# Talking through a minibinder for ribosomal protein uL1

The target is large ribosomal subunit protein uL1 from Candidatus Bathyarchaeota.

Target sequence: MPLDNKTILEAIKQAKSKAGDKKFNQTIDLILDIQEIDMKAPEGKIQEIVELPHDTLKPNTVCVIAAGETALKAKNAGADRVVERADLDDLNGKKKELRQLASQYDVFICEVQFMPLVGRILGPVLGPRGKMPIPVPPNSDIAAIIAKHRKTVVVRMRNQPIIQVSVGSQQMKDEDLTDNTMVILRVLDGKLKRGLKNVKFAFIKTSMGEPVKIKP

Starting binder sequence: DRDPIEAILIEVLIEILEELKEIEKEANDKGKEYEDEYGEDYVDFFEMMLERLLKFLEEERKKQRQ

Structure prediction before any mutation:
């Protein structure tokens, strides 16, 4: 009951009203305080990729790790960066450059044959950031995969019983933001040990604004 | 013998398993210093990689059975 369309929509409206001026299109975040979960057990480690039903108007930046024809197709499809095998080899050991790459792009897509190498070279920087590369088998429709992941978000919980995730941006319709939020909550209801009963408090906020509690 | 996608997935899975074994061995040999640099996040990264690729392999095998 407490986390339904009506209460979420009201919280979104309040969060937007507190943000005021729409000159800057701020991110709208969902924040969940989690209870009754063992953070040391597997139940306390959640990382799920969720495709949002509505465009956030702030699409992900996409880095594709591929070679040959897939790399060319990724470039033609408008990937923000294409990293090939030689690029990975050149980056190996260069911690500052690796951290910059990991921070600069929201989503990493990787041909499956490169996954072990990516793990060795980029794992230390992607792991802490929750940016697990999305594996793609050979002969995948890379253009479609790039387009899909322009509007995915990562729902992650590690070390702390808090989930913070973007549901969209300030310029979106409130109803669309509500739909995106509901999809995330539905995924979490299936992934949390006790479903949404594990949620202690829920908040909506703009990136610069004060959080608004979602009231039951 | 010859689904090339399945063959690639199996080879990648084997390599990831070998990497996890190497991480465990180096953690045992080097102790705290290795743990500080790579930590639990690095192990979890490879384990999640393994899980995702196992799902791809199962899906590929279903396609072959039809």
């Amino acid at each position: 009951m407490p986390l339904d369309n009506k209460t979420i929509l009201e919280a979104i409206k309040q969060a937007k009203s507190k943000a005021g001026d729409k000159k800057f299109n701020q991110t709208i975040d969902l924040i969940l305080d989690i209870q009754e979960i063992d953070m040391k057990a597997p139940e306390g480690k959640i990382q799920e990729i969720v495709e949002l039903p509505h465009d956030t108007l702030k699409p992900n930046t996409v880095c594709v790790i591929a070679a040959g024809e897939t790399a060319l197709k990724a470039k033609n499809a408008g990937a923000d960066r294409v990293v090939e095998r030689a690029d990975l080899d050149d980056l190996n050991g260069k911690k500052k450059e690796l951290r910059q790459l990991a921070s600069q792009y929201d989503v990493f897509i990787c041909e499956v044959q490169f996954m072990p190498l990516v793990g060795r070279i980029l794992g230390p920087v992607l792991g802490p950031r929750g940016k697990m590369p999305i594996p793609v088998p050979p002969n995948s429709d890379i253009a479609a995969i790039i387009a899909k992941h322009r509007k995915t978000v990562v729902v992650r919980m590690r070390n702390q019983p808090i989930i913070q995730v973007s549901v969209g941006s300030q310029q979106m319709k409130d109803e669309d933001l509500t739909d995106n939020t509901m999809v995330i909550l539905r995924v979490l209801d299936g992934k949390l040990k006790r479903g949404l009963k594990n949620v202690k408090f829920a908040f909506i906020k703009t990136s610069m604004g004060e959080p608004v509690k979602i009231k039951p | 013998d010859r689904d090339p996608i399945e063959a690639i997935l199996i080879e990648v899975l084997i390599e990831i398993l070998e990497e996890l074994k190497e991480i465990e061995k180096e953690a045992n040999d080097k102790g705290k210093e290795y743990e500080d640099e790579y930590g639990e996040d690095y192990v979890d990264f490879f384990e999640m990689m393994l899980e995702r690729l196992l799902k791809f392999l199962e899906e590929e095998r279903k396609k072959q059975r039809q």

Nobody has made or tested any of these binders; the structures are computed, and every effect on binding is a prediction.

## F45K

This design makes one swap in the binder's helix 2, F45K, and predicted binding is much weaker. In the starting design, Phe45 lies against the target's Gly119, Gly123, Leu126, Gly127, Met132 and Pro133, a largely nonpolar patch. With lysine there, the model no longer settles on a trustworthy placement, so we can't read off new contacts. A likely reason is that a charged side chain is poorly suited to such greasy surroundings. The starting design remains the current lead.

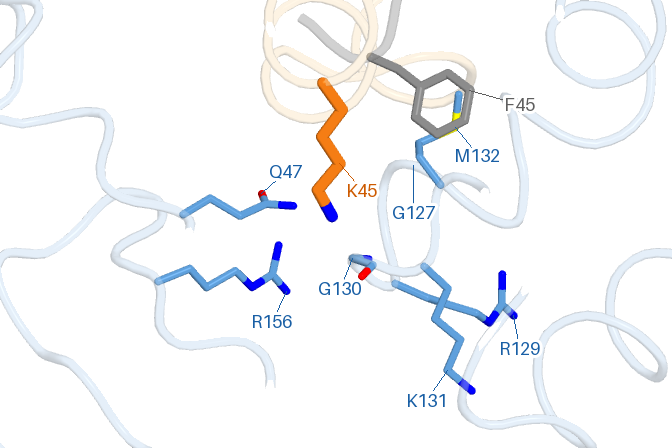
Close-up of F45K, with the old side chain in gray, the new one in orange and the target's residues, among them Gln47, Gly127, Lys131 and Met132, in blue. The close-ups each come from a single predicted structure, whose polar contacts are dashed; only those that persist from model to model count as bonds in the text.

## F45N

Same position, different chemistry: the swap is F45N, and it is predicted to be deleterious. Asparagine is smaller than lysine and carries no charge, but it is still polar. Once again the phenylalanine's contacts with the target's Leu126, Met132, Pro133 and the nearby glycines have no dependable replacement, because the modelled pose is uncertain. The result fits the idea that this patch disfavors polar groups, charged or not. The current lead is unchanged.

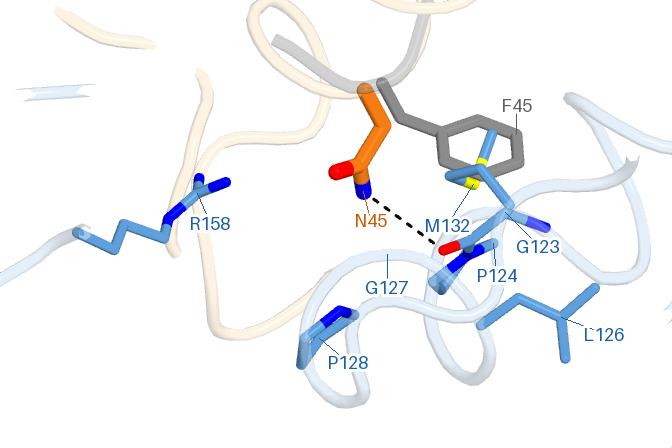
Close-up of F45N, with the target's Gly123, Pro124, Leu126, Gly127, Pro128, Met132 and Arg158.

## F45G

Now the side chain goes altogether. The swap is F45G, and it is predicted to be neutral, with affinity about the same as the current lead's. That should make us pause, because Gly45 only grazes the target's Gly127 and Met132, where the phenylalanine had broad contact. Nearby, the binder's Leu53 picks up the target's Met115, while the binder's Arg52 loses Met132. Perhaps glycine is tolerated because, unlike lysine or asparagine, it brings no polar side chain to the patch. So losing the ring's contacts is not enough, by itself, to account for the two weaker predictions. With no gain, the starting design stays in front.

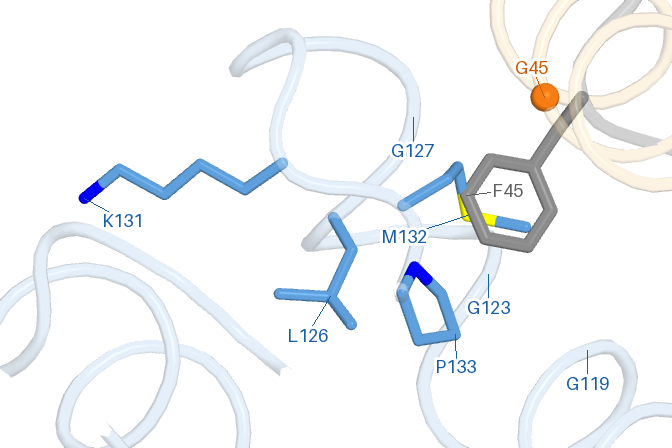
Close-up of F45G, with the target's Gly119, Gly123, Leu126, Gly127, Lys131, Met132 and Pro133.

## E37W

We move to the start of the binder's helix 2 for the swap E37W. Predicted affinity neither rises nor falls noticeably. In the current lead, Glu37 makes only slight contact with the target's Lys95. Trp37 reaches a different place and lies against the target's Pro124 and Pro128, a natural match for a large aromatic ring. But the binder's Asp41 gives up its own packing against Pro128. One contact replacing another may be why the balance hardly moves. The current lead holds.

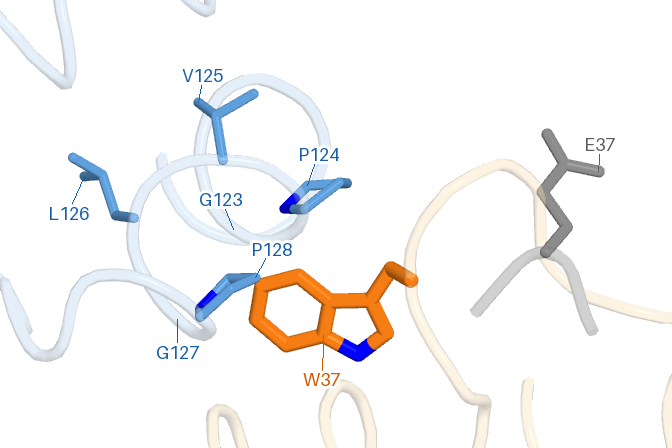
Close-up of E37W, with the old binder laid onto the new pose and the target's Gly123, Pro124, Val125, Leu126, Gly127 and Pro128.

## E37R and L53M

This design carries two swaps, both in helix 2: E37R and L53M. Predicted binding is stronger, and the pair becomes the current lead. Arg37 has no lasting contact with the target. Met53 keeps the old leucine's hold on the target's Val112 and Pro135 and adds Met115. Elsewhere there are losses: the binder's Ile16 leaves the target's Pro116, and the binder's Glu19 drops its salt bridge with Arg120. Methionine's long, nonpolar side chain suits this part of the target, which makes it a plausible contributor. Still, the swaps arrive together, and we can't divide the credit between them.

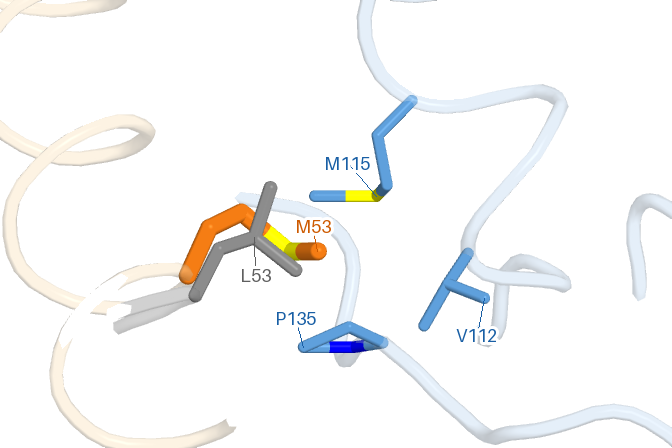
Close-up of L53M, with the target's Val112, Met115 and Pro135.

## I8L and K55R

Here are two more swaps, one on each helix: I8L in helix 1 and K55R in helix 2. Together they are predicted to be beneficial, and both are carried forward. Ile8 touches the target's Gln113 and Pro138; Leu8 keeps Pro138 and turns to Val112, trading a partly polar neighbor for a greasy one. At position 55, the lysine has no lasting partner, whereas Arg55 forms a salt bridge with the target's Glu48. It also sits near the target's Lys191, a like charge that may cost something. The new charge pairing could help, but neither swap is tried alone.

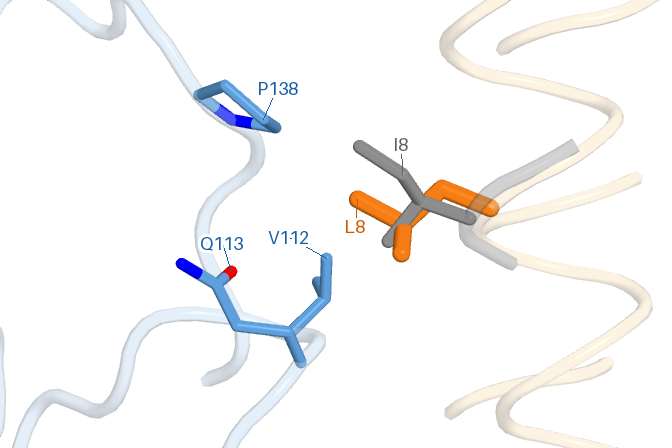
Close-up of I8L, with the target's Val112, Gln113 and Pro138.

## E15L

In the binder's helix 1, the swap is E15L, and it is expected to reduce affinity. Glu15 does two jobs in the current lead: it lies against the target's Pro116 and forms a salt bridge with Arg120. Leu15 keeps the first and loses the second. That offers a simple reading, since leucine has no charge to offer the arginine. The glutamate stays in the current lead.

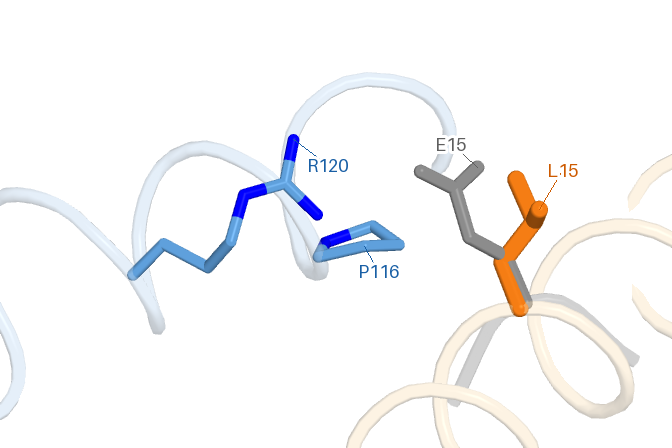
Close-up of E15L, with the target's Pro116 and Arg120.

## D41Y and F46Q

Two swaps in helix 2 come together here, D41Y and F46Q, and predicted affinity decreases sharply. Before the change, Asp41 pairs with the target's Arg158, and Phe46 packs against Gly119 and Arg120. Afterward, neither new side chain has a placement we can rely on. Tyrosine can't supply the aspartate's negative charge, and that may be part of the trouble. With both positions altered, we can't say which does more harm. The current lead doesn't move.

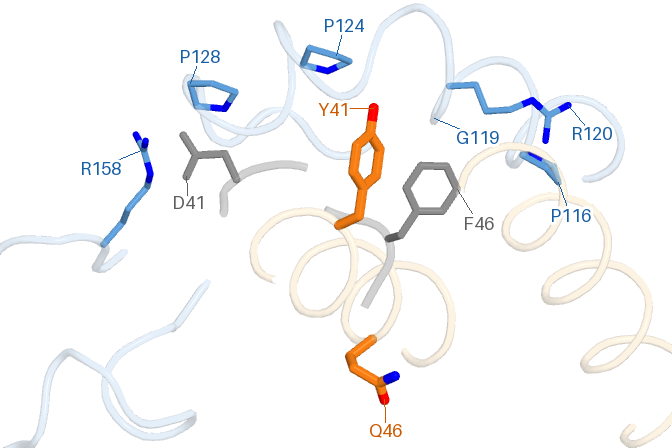
Close-up of D41Y and F46Q, with the variant laid onto the earlier design's pose and the target's Pro116, Gly119, Arg120, Pro124, Pro128 and Arg158.

## F46D and M53I

Position 46 comes up again, this time with a partner: the swaps are F46D and M53I. Predicted binding is far weaker. In the current lead, Phe46 lies on the target's Gly119 and Arg120, while Met53 covers Val112, Met115 and Pro135. The model gives no dependable pose for either replacement. An acid near Arg120 might sound attractive on charge alone, yet it gives up the ring's nonpolar surface. That is a possible reason rather than a proven one, because M53I changes at the same time. Phe46 and Met53 both remain.

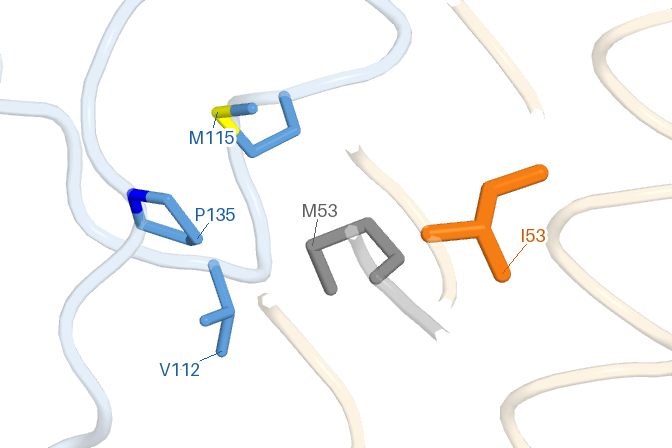
Close-up of M53I, with the variant laid onto the earlier design's pose and the target's Val112, Met115 and Pro135.

## L9I

Back in helix 1, the swap is L9I, a change of shape with no change in polarity. It is expected to enhance affinity, and it joins the current lead. The direct contacts don't make this obvious: Leu9 packs against the target's Val112, while Ile9 only brushes it. The gains appear at neighboring positions, where the binder's Val12 now packs on Val112 and the binder's Arg52 on Ile49. A slight resettling of the binder could be responsible, but the contacts alone don't settle it.

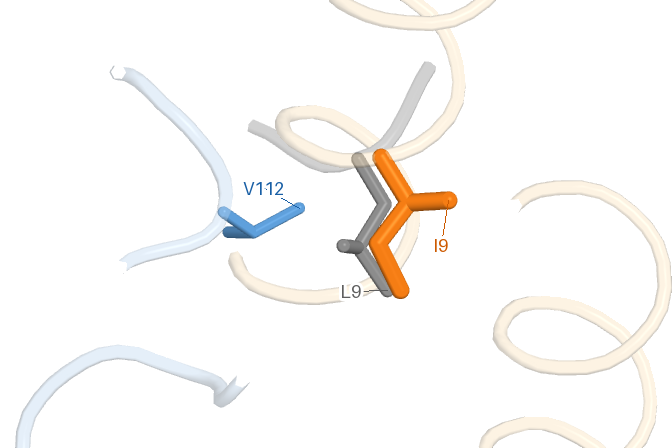
Close-up of L9I, with the target's Val112.

## E47R

In helix 2, the swap E47R reverses a charge. Predicted binding is stronger, so Arg47 enters the current lead. Yet neither the old glutamate nor the new arginine keeps a lasting contact with the target. Around it, the binder's Ile16 regains Pro116 and the binder's Tyr42 trades Arg120 for Gly123, while the binder's Phe45 loses Gly119. These shifts are small and mixed, and they don't explain the improvement.

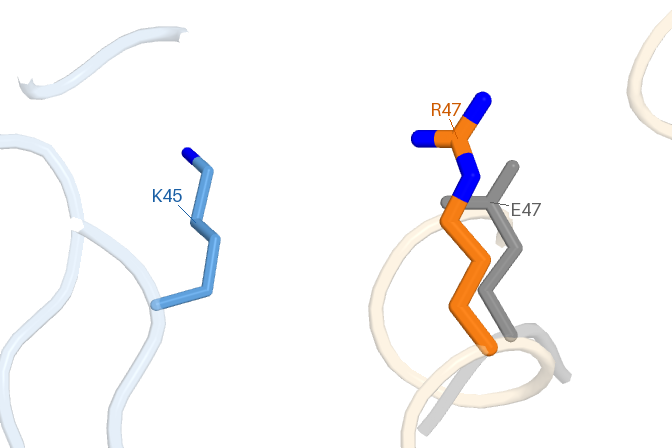
Close-up of E47R, with the target's Lys45.

## L8Y and I16Q

Two swaps in helix 1 travel together, L8Y and I16Q, and they are predicted to be strongly deleterious. Leu8 in the current lead packs on the target's Val112, Gln113 and Pro138; Tyr8 holds none of them steadily. Gln16 still lies against Pro116, as Ile16 did. The binder's Met48 and Met49 gain contacts with Met132 and Pro133, but the binder's Phe46 loses Arg120. Tyrosine's bulk and polar hydroxyl may fit poorly where leucine sat, though glutamine's polarity could matter too. The current lead stands.

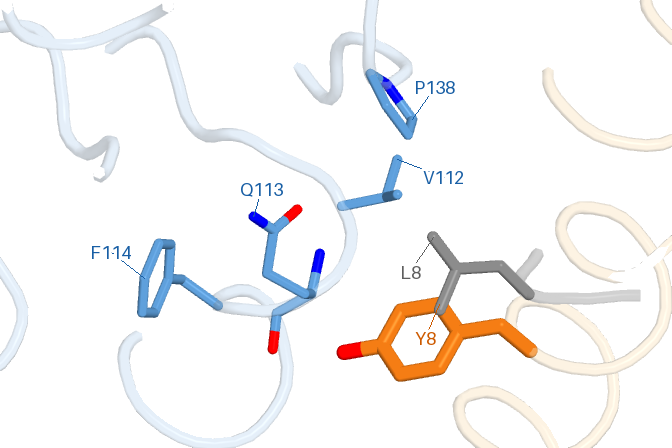
Close-up of L8Y, with the target's Val112, Gln113, Phe114 and Pro138.

## L8A and R52F

This design pairs L8A in helix 1 with R52F in helix 2, and predicted binding is weaker. Ala8 merely grazes the target's Val112, losing Gln113 and Pro138. Arg52 packs on Ile49, Met132 and Pro135, and its side chain hydrogen-bonds to the backbone of Met132 and Pro133; Phe52 retains only the Met132 packing. The binder's Asp44 also loses its salt bridge with Lys45, even as a few contacts appear elsewhere. Phenylalanine can't replace arginine's side-chain hydrogen bonds, a likely cost, but the smaller alanine may share the blame. Neither swap is kept.

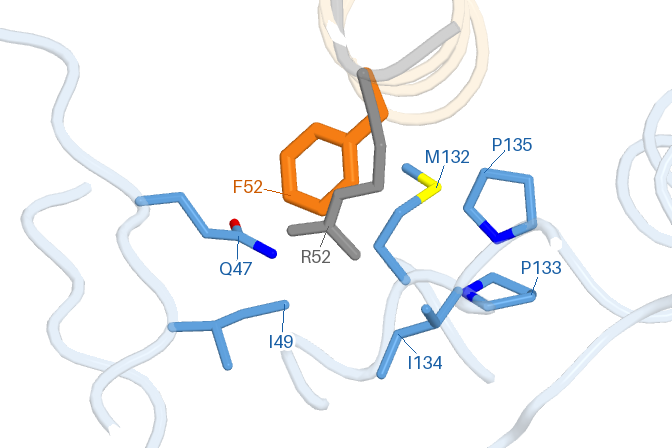
Close-up of R52F, with the target's Gln47, Ile49, Met132, Pro133, Ile134 and Pro135.

## M49F

In helix 2, the swap is M49F, and predicted affinity decreases. Looking only at position 49, we might expect otherwise: Phe49 keeps the methionine's contacts with the target's Met115 and Met132 and adds Gly119 and Pro133. The losses are next door. The binder's Phe45 gives up Leu126 and Pro133, and the binder's Phe46 gives up Arg120. Perhaps the bulkier ring crowds its aromatic neighbors. Met49 stays in the current lead.

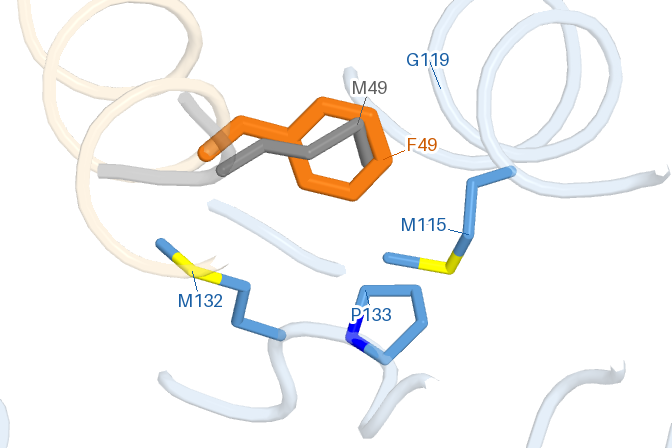
Close-up of M49F, with the target's Met115, Gly119, Met132 and Pro133.

## F46T

Position 46 now changes alone, with the swap F46T, and it is predicted to be deleterious. Phe46 packs on the target's Gly119 and Arg120; Thr46 has no lasting contact with either. The binder's Arg52 also loses its hydrogen bond to the backbone of Pro133. Threonine is smaller and more polar, so it probably can't cover the surface that the ring covers. The current lead keeps its phenylalanine.

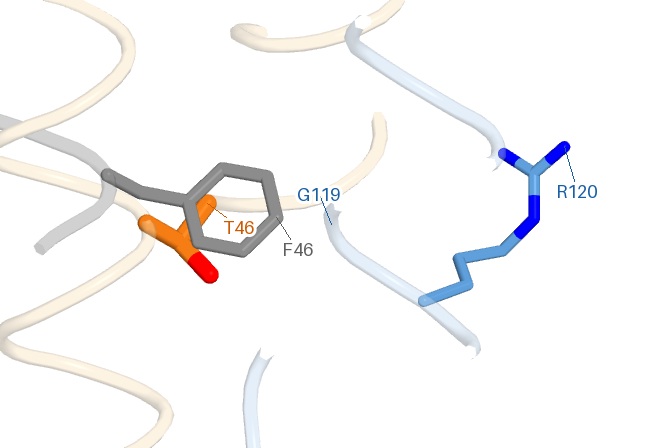
Close-up of F46T, with the target's Gly119 and Arg120.

## The overall best

The best design overall is the one that reaches E47R, carrying E37R, L53M, I8L, K55R, L9I and E47R together. Its predicted binding is far stronger than the starting design's, and its modelled interface is confident.

Final binder sequence: DRDPIEALIIEVLIEILEELKEIEKEANDKGKEYEDRYGEDYVDFFRMMLERMLRFLEEERKKQRQ

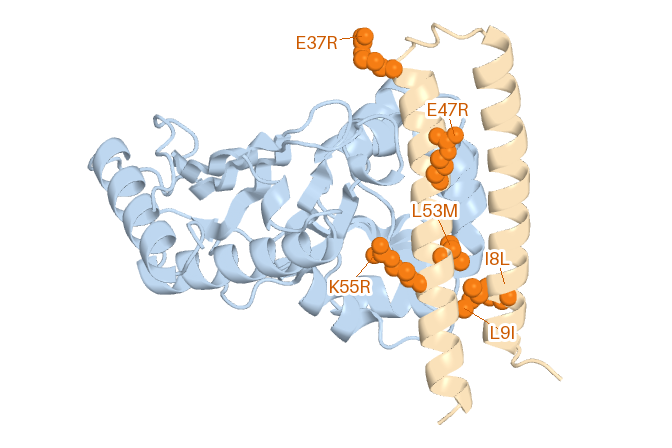
The whole final complex, with the target in pale blue, the binder in pale orange and the side chains that differ from the start as orange spheres.

## What this target wants from a binder

The predictions favor a nonpolar face with charged residues placed around it. On helix 2, position 46 wants an aromatic ring over the target's Gly119 and Arg120: threonine alone weakens the prediction, and glutamine and aspartate appear only in poor pairs. Position 45 should avoid lysine and asparagine. Phenylalanine makes broad contact there, but glycine's neutral result says the ring may not be essential. Position 49 favors methionine over phenylalanine, a reminder that more contact at one residue can cost its neighbors.

For the surface around the target's Val112, Met115 and Pro135, methionine at position 53 and leucine at position 8 look suitable, though each was tested only alongside another swap. Isoleucine at position 9 is favored on its own, for reasons the contacts leave open.

Charge matters where it finds a partner. Glu15 is worth keeping for the target's Arg120. Asp41 and Asp44 face Arg158 and Lys45, although the evidence for Asp41 comes from a paired change and Asp44 was never swapped. Arg52 offers both packing and hydrogen bonds, and Arg55 can meet Glu48; both cases also rest on paired swaps. Arginine at position 47 is favored without a visible contact to explain it, and arginine at 37 came with L53M, so its own value is unknown.